# An antibody Fv against a Bacillus LuxR-type protein, substitution by substitution

Our starting design was an antibody Fv that sat with both variable domains against its target, an HTH luxR-type domain-containing protein from Bacillus. Every structure and binding effect I describe came from computation, not experiment.

The target sequence: MKRMLTERELEVAIYVAKGLTDAEISRKIYVSPRRISTIINHIKEKWHIHSRVELGILVYHYGFIDAPLFSNKESHLFEKVAQ

The starting design: VH: EVQLVESGGGLVQPGGSLRLSCAASGFTSNYYYDNWVRQAPGKGLEWVGEIIIDGYRITTHYAESVKGRFTISRDDSKNSLYLQMNSLKTEDTAVYYCARGGLTNSSADGSVIRFSPWGQGTTVTVSS VL: DIVMTQTPLSLSVTPGQPASISCKSSQSLRNNPDSSLLNWVLQKPGQSPQRLIYENDFRDSGVPDRFSGSGSGTDFTLKISRVEAEDVGVYYCMQSLKGRTFGQGTKLEIK

This is the structural model for those sequences.
């Protein structure tokens, strides 16, 4: 079965990993908070994880963010990773 | 910014071989997919194949019209995608584009930018 | 293979008027009950293709809100609420569920 996140799912996963709440993500991408919760559950199913903590770890592992919990305040800058 | 630049196109005889390159810049991830898409003169877009990267897993898929003749590969050290084309036919004459599926992030307010870059294309002509 | 069929193949529109393009797939494009992997791509004259819409109804960054996608399963529609001169080109629907397959394209012109 397909294990890749869709682009919408990946976008939501990145925002979760950046620490946004479902309500904040809802406002960012114009999708209801209930639909955001559904999308997060699909991410968990596809990645075979059970928690937002695991989700954040995988987003970091895949190279979409710096380690926000273990590095300085500038770790939110994707420009450093994308080069 | 993410940029894709194709190269390696040219004139080749039927039965010949050619290797196309797609250089990517401005984005590094081990979770993405890239595609080759072609457009014959005066015709629509036709998918050629894809390469899927999932951290530790690499998978390729091809359109039926090119299976067994074309191979997609990549070079991590050069952030480049390749299309090896063997046993070329006149029907393979087209502009070849590379396109990346995925997201880039380059906003001051931390927003994820949704963008699917396409290169400018490189022309392959297969003719006697 | 998933076959994509577009209608119409050509469309001539007065500026400021709406336009609508239909796309049908030979198989359901649902990734899950809430998501269909249908994309819309525009190729302006002399340019490389550019994606407008992904996953049926999400706009790419920078795409004007006069473009909207709708549909589900096998039947999809791209709507332009008010056509502008910069909208001319060929519009393709494209499935991304199993590989990728493009429709034949719809040429949009201003009359």
């Amino acid at each position: 079965m397909k294990r890749m996140l869709t682009e919408r799912e990946l976008e939501v996963a990145i925002y979760v990993a950046k620490g946004l709440t479902d309500a904040e993500i809802s406002r960012k991408i114009y999708v209801s908070p209930r639909r955001i919760s559904t999308i997060i559950n699909h991410i968990k199913e596809k990645w075979h994880i059970h928690s937002r903590v695991e989700l954040g770890i995988l987003v970091y592992h895949y190279g979409f963010i710096d380690a926000p919990l273990f590095s300085n305040k500038e770790s939110h800058l994707f420009e450093k990773v994308a080069q | 910014e993410v940029q894709l630049v194709e190269s390696g196109g040219g004139l080749v005889q039927p039965g010949g071989s050619l290797r196309l390159s797609c250089a990517a810049s401005g984005f590094t991830s081990n979770y993405y997919y890239d595609n080759w898409v072609r457009q014959a003169p005066g015709k629509g877009l036709e998918w050629v194949g894809e390469i899927i990267i999932d951290g530790y897993r690499i998978t390729t898929h091809y359109a039926e019209s090119v299976k067994g003749r074309f191979t997609i590969s990549r070079d991590d050290s050069k952030n480049s995608l390749y299309l090896q084309m063997n046993s070329l036919k006149t029907e393979d004459t087209a502009v070849y584009y590379c396109a990346r599926g995925g997201l880039t992030n380059s906003s001051a307010d931390g927003s994820v930018i949704r963008f699917s870059p396409w290169g400018q294309g490189t022309t392959v002509t297969v003719s006697s | 293979d998933i076959v994509m069929t577009q209608t119409p193949l050509s469309l001539s529109v007065t500026p400021g008027q709406p336009a609508s393009i239909s796309c049908k797939s030979s198989q359901s494009l649902r990734n899950n009950p809430d998501s269909s992997l249908l994309n819309w791509v525009l190729q302006k004259p002399g340019q490389s293709p550019q994606r407008l819409i992904y996953e049926n109804d999400f706009r790419d960054s920078g795409v004007p809100d006069r473009f909207s996608g709708s549909g589900s399963g096998t039947d999809f529609t791209l709507k332009i609420s008010r056509v502008e001169a910069e909208d001319v080109g060929v519009y393709y629907c494209m499935q991304s569920l199993k590989g990728r397959t493009f429709g034949q394209g719809t040429k949009l012109e201003i009359k």

Numbering is sequential along each chain. Binder residues always carry VH or VL, and the rest are the target's.

VH Y31 lay among M4, L5, L10, W47, Y62 and F64, a largely hydrophobic patch. In CDR-H3, VH V112 rested against E11, I14 and Y15 on a target helix. VL faced more polar ground, where VL E55 hydrogen-bonded to T6 and the backbone of E7 and R8, and formed a salt bridge with R8. This design was our first incumbent, the best so far, on which each variant was built and against which it was judged.

## VH Y56→W

My guess from the model was that VH Y56→W left binding about unchanged. The tyrosine, in CDR-H2, had no stable partner, and tryptophan only grazed H61. Elsewhere, VH Y31 lost L10, and VL D60 came near the like-charged E7. The incumbent stayed.

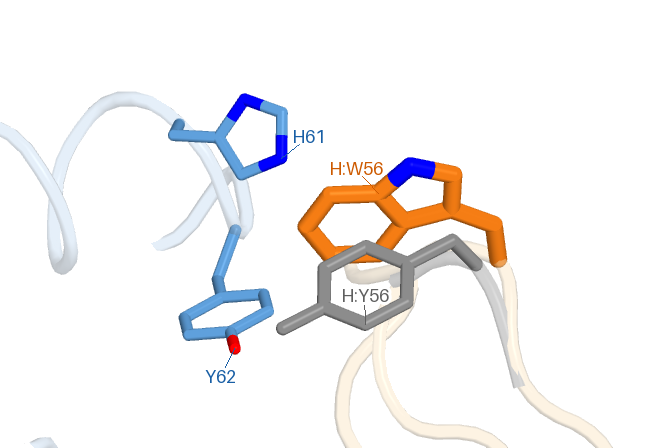
VH Y56→W near H61 and Y62, with the old side chain gray, the new one orange and target residues blue. Only one of the repeated predictions is pictured each time, with dashes for its possible hydrogen bonds; the text counts only contacts that most of the models share.

## VH R57→E

The binder with VH R57→E was expected to bind about as avidly as the incumbent. Neither residue held a lasting contact from this CDR-H2 position, which probably explains why reversing the charge mattered so little. Arginine remained.

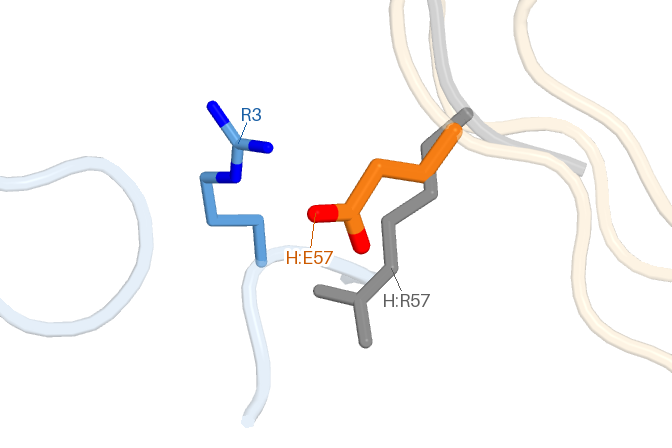
VH R57→E, shown with target R3.

## VH V112→R and VL E55→W

Per the model, VH V112→R with VL E55→W probably impaired recognition severely, and both were dropped. Valine had fitted against E11, I14 and Y15, while glutamate had bonded to T6, E7 and R8. The variant could not be placed reliably, so its contacts were unknown. Either bulky replacement might have spoiled a close fit.

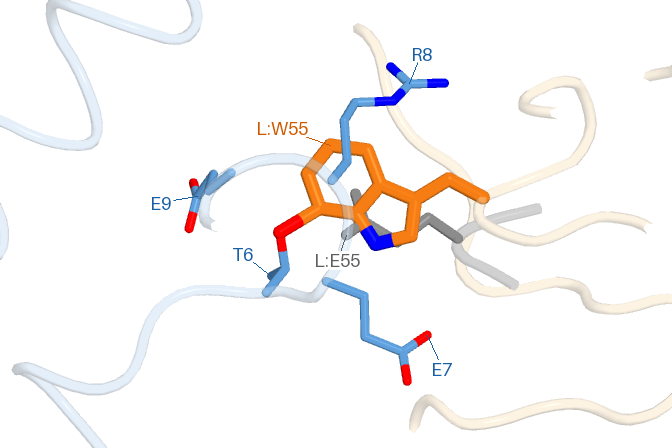
VL E55→W, shown with target T6, E7, R8 and E9.

## VL E55→Y

The VL E55→Y substitution reduced predicted affinity and was not kept. Again, no trustworthy arrangement emerged. I inferred that this CDR-L2 site suited a carboxylate, which can accept several hydrogen bonds and offset the charge of R8 in a way tyrosine cannot.

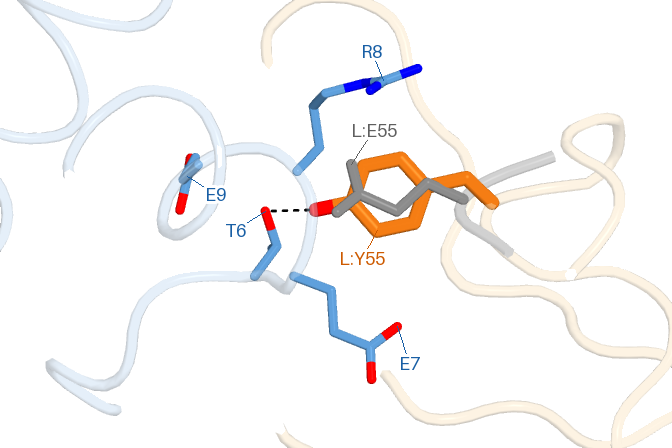
VL E55→Y, shown with target T6, E7, R8 and E9.

## VH S111→M and VL L37→S

My reading of the prediction was that VH S111→M with VL L37→S weakened binding. In CDR-H3, serine's hydrogen bond to K28 gave way to a faint methionine contact with K18. In CDR-L1, replacing leucine removed its contact with T6. The binder also shifted, losing CDR-H1 contacts with M4, Y62 and F64. I could not apportion the blame, and neither substitution survived.

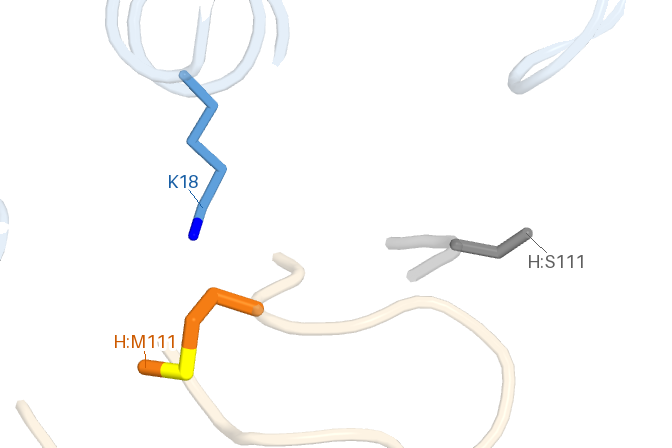
VH S111→M near target K18, with the old binder laid onto the new pose.

## VH Y33→S

The binder with VH Y33→S was expected to bind more avidly than the incumbent, and replaced it. This CDR-H1 tyrosine had leaned on M4, which serine scarcely reached. Elsewhere, VH N105 gained a hydrogen bond to K18, although VH R57 approached the like-charged K2. The local contacts did not explain the gain; perhaps removing the ring let neighbouring loops settle.

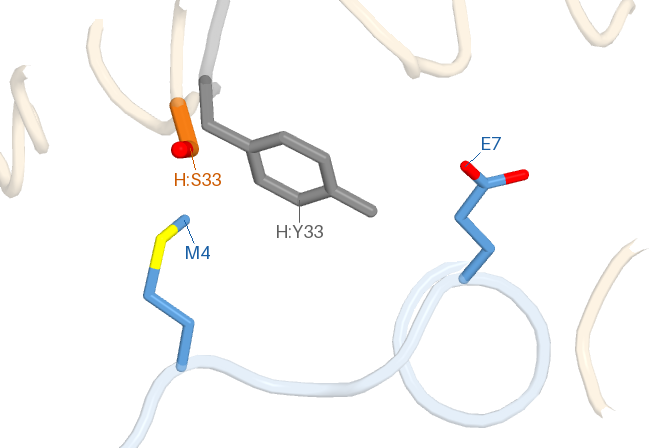
VH Y33→S, shown with target M4 and E7.

## VH N105→Y and VH D109→T

Per the model, VH N105→Y with VH D109→T probably enhanced recognition, and both CDR-H3 substitutions were carried forward. Tyrosine gave up asparagine's hydrogen bond to K18 but lay against both K18 and I14, plausibly because a ring can cover isoleucine and lysine's hydrocarbon stem together. Neither residue at VH 109 had a steady partner, yet the adjacent VH G110 backbone gained a hydrogen bond to K28. Either substitution could have contributed.

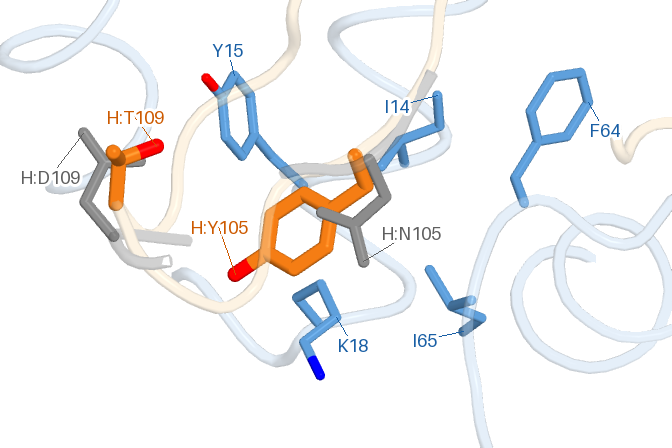
VH N105→Y and VH D109→T, shown with target I14, Y15, K18, F64 and I65.

## VH G101→K

The VH G101→K substitution was roughly neutral for predicted affinity. This CDR-H3 glycine had only brushed E7, whereas lysine lay against it and formed a salt bridge. However, VL N31 lost a hydrogen bond to E9. That loss, or the cost of stripping water from the charges, may have cancelled the benefit. The incumbent stood.

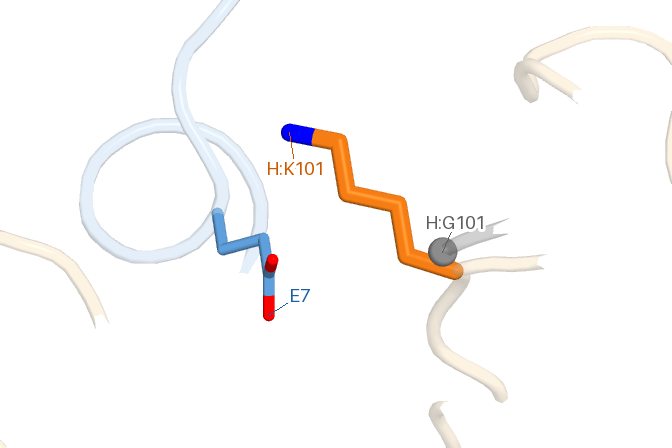
VH G101→K, shown with target E7.

## VH G101→F

My guess from the model was that VH G101→F strengthened binding, and this variant became the incumbent. Like glycine, phenylalanine hardly met E7, so the ring probably acted indirectly, by rearranging nearby loops.

VH N30 gained a hydrogen bond to the G63 backbone, VH Y31 met E7, and VH D54 met F64. In exchange, VH S29 left F64, VH N30 lost its backbone bond to Y62, and VH Y31 no longer nestled against L5. I will call the gained set the rearranged VH contacts.

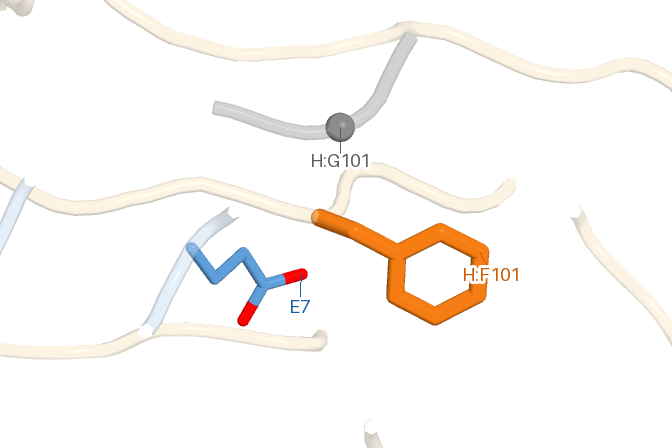
VH G101→F, shown with target E7.

## VH Y105→F and VL Y54→S

The binder with VH Y105→F and VL Y54→S was expected to bind about as avidly as the incumbent, which stayed. Phenylalanine kept I14 and K18 and added I65, suggesting that the hydroxyl was dispensable. In the VL framework, serine lost tyrosine's hold on R8 and only skimmed E7, while VH R114 lost its salt bridge to E11. A gain at one site may have masked a loss at the other.

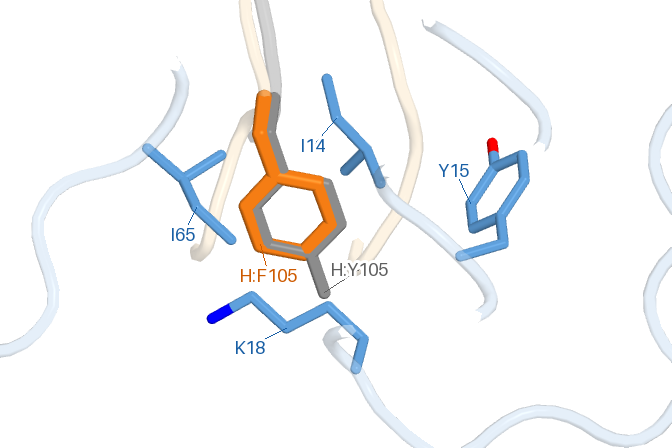
VH Y105→F, shown with target I14, Y15, K18 and I65.

## VH Y56→A

Per the model, VH Y56→A probably impaired recognition greatly, and it was discarded. Although unengaged at the start, this tyrosine now lay over Y62 and G63, with a hydrogen bond between its backbone and that of Y62. Alanine held no lasting contact, and the rearranged VH contacts vanished. The ring had apparently become a support for this edge of the interface.

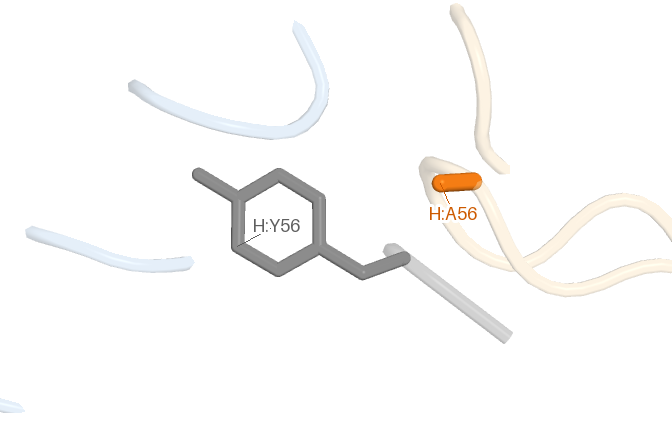
VH Y56→A, with the old binder laid onto the new pose and no target residue close enough to draw.

## VH A108→N

The VH A108→N substitution sharply reduced predicted affinity and was not kept. Neither residue engaged the target steadily from this CDR-H3 position, so direct contacts offered no explanation. The rearranged VH contacts did give way to the older ones, hinting that this loop's shape mattered at a distance.

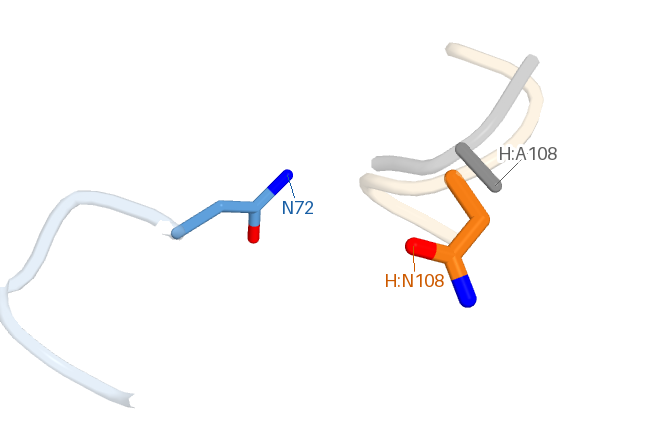
VH A108→N, shown with target N72.

## VH S111→E and VH R114→D

My reading of the prediction was that VH S111→E with VH R114→D weakened binding greatly, and both were dropped. Glutamate, despite its complementary charge, scarcely reached K28, to which serine had hydrogen-bonded. Arginine had formed salt bridges with E7 and E11, whereas aspartate put a negative charge beside E11. Repulsion was a plausible cause, but the substitutions were not tested apart, and the rearranged VH contacts also went.

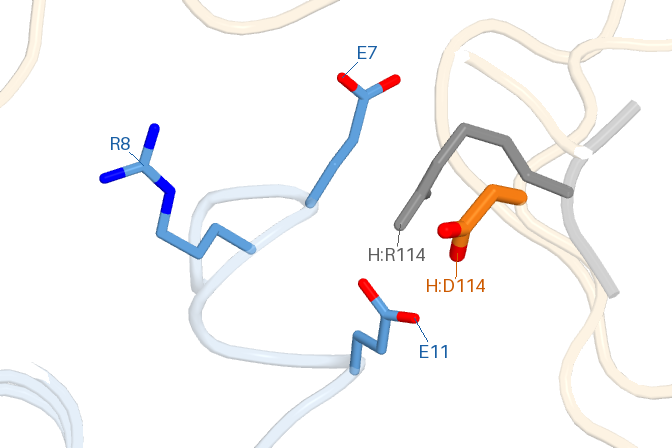
VH R114→D, shown with target E7, R8 and E11.

## VH T109→W

The binder with VH T109→W was expected to bind far less avidly than the incumbent, so threonine stayed. It had merely grazed K28, while tryptophan reached L77 near the target's C-terminus. The binder shifted, VH N30 lost G63, and VH Y31 lost its close fit with E7 and L10. The new contact seemed to come at the expense of more valuable ones.

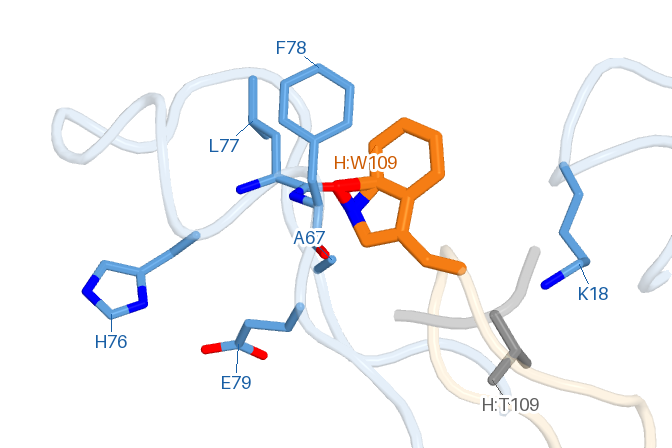
VH T109→W with target K18, A67, H76, L77, F78 and E79, the old binder laid onto the new pose.

## VH G110→D

Per the model, VH G110→D probably impaired recognition severely, and it was set aside. The backbone hydrogen bond to K28 survived, so the local contact did not account for the result, but the rearranged VH contacts were lost. Glycine may have allowed a turn in CDR-H3 that aspartate strained.

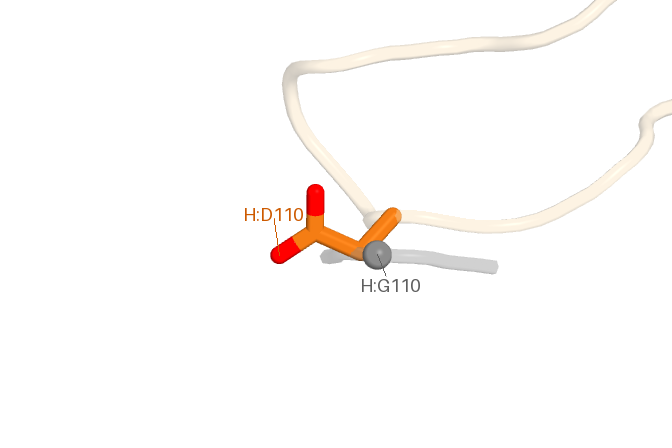
VH G110→D, with no target residue close enough to draw.

## VH Y105→D

The VH Y105→D substitution greatly reduced predicted affinity and was rejected. Tyrosine had covered I14 and K18, but aspartate held neither, despite lysine's opposite charge. The binder moved and lost the rearranged VH contacts. Together with the asparagine and phenylalanine variants, this suggested a preference for a broad nonpolar surface here.

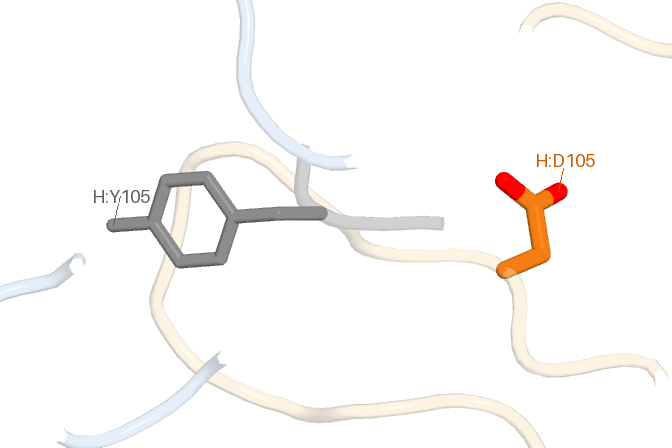
VH Y105→D, with the old binder laid onto the new pose and no target residue close enough to draw.

## VH Y56→S and VL E55→R

My guess from the model was that VH Y56→S with VL E55→R weakened binding drastically. Serine kept the backbone bond to Y62 but lost the ring's contacts with Y62 and G63. Arginine traded glutamate's hydrogen bonds to T6 and the R8 backbone for a salt bridge to E7, bringing positive charge near R8. The binder shifted, and VH Y31 and VH L103 lost contacts. Either substitution could have hurt, and neither was retained.

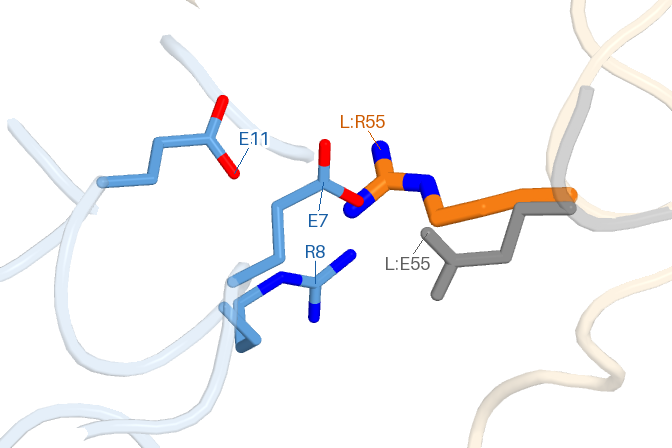
VL E55→R with target E7, R8 and E11, the old binder laid onto the new pose.

## VL D34→N

The binder with VL D34→N was expected to bind far less avidly than the incumbent, which stood. This CDR-L1 aspartate had lain at the fringe of R35, T38 and H42. Asparagine made fuller contact with R35, yet the rearranged VH contacts disappeared. Losing a longer-range attraction to R35 may have mattered, though the local contacts hardly explained so large an effect.

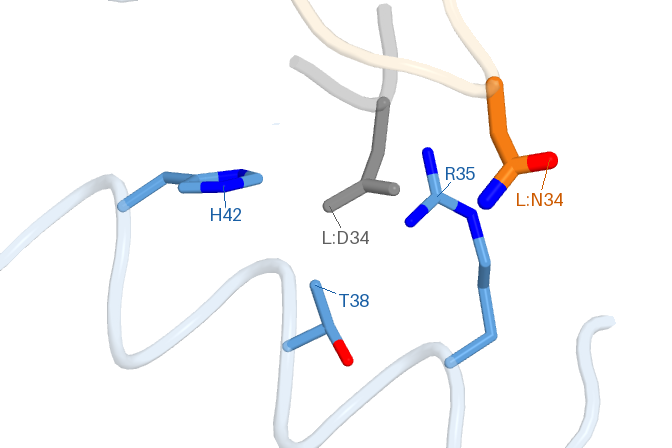
VL D34→N, shown with target R35, T38 and H42.

## The design with VH Y33→S, G101→F, N105→Y and D109→T

The best design overall carried these four VH substitutions and an unchanged VL. It was predicted to bind far better than the start, with a confidently modelled interface.

Its sequence: VH: EVQLVESGGGLVQPGGSLRLSCAASGFTSNYYSDNWVRQAPGKGLEWVGEIIIDGYRITTHYAESVKGRFTISRDDSKNSLYLQMNSLKTEDTAVYYCARFGLTYSSATGSVIRFSPWGQGTTVTVSS VL: DIVMTQTPLSLSVTPGQPASISCKSSQSLRNNPDSSLLNWVLQKPGQSPQRLIYENDFRDSGVPDRFSGSGSGTDFTLKISRVEAEDVGVYYCMQSLKGRTFGQGTKLEIK

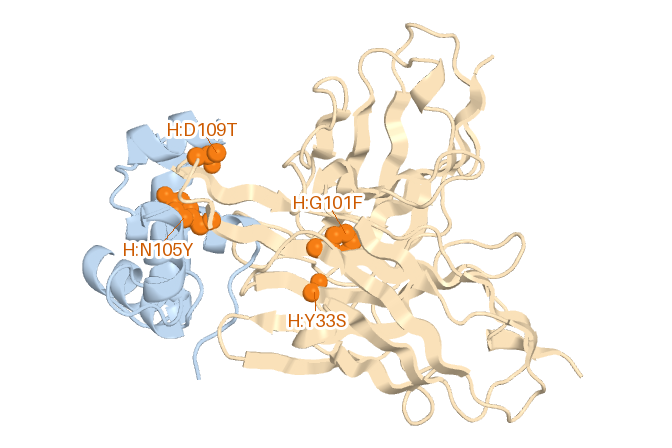
The whole final complex, with the target pale blue, the binder pale orange and side chains that differ from the start as orange spheres.

So what did this target want? Over its hydrophobic surfaces, the predictions favored aromatic rings: VH Y31 against L10 and F64, VH Y56 against Y62 and G63, and tyrosine, or perhaps phenylalanine, at VH 105 against I14 and K18. Aliphatic VH L103 and VH V112 lined the same helix as that last ring.

On the polar surfaces, they favored complementary charges and well-placed hydrogen bonds: VH R114 for E7 and E11, VL E55 for T6 and the R8 backbone, VL D34 near R35, and VH G110 and VH S111 for K28. Some of that evidence came only from paired substitutions. Positions with little direct contact counted too, with serine preferred at VH 33, phenylalanine at VH 101 and alanine at VH 108.

The predictions argued against aromatic or positive residues at VL 55, aspartate at VH 105, VH 110 or probably VH 114, a small residue at VH 56, and tryptophan at VH 109. Above all, they favored designs that held the whole interface together, since an added contact in one place often came with losses in another.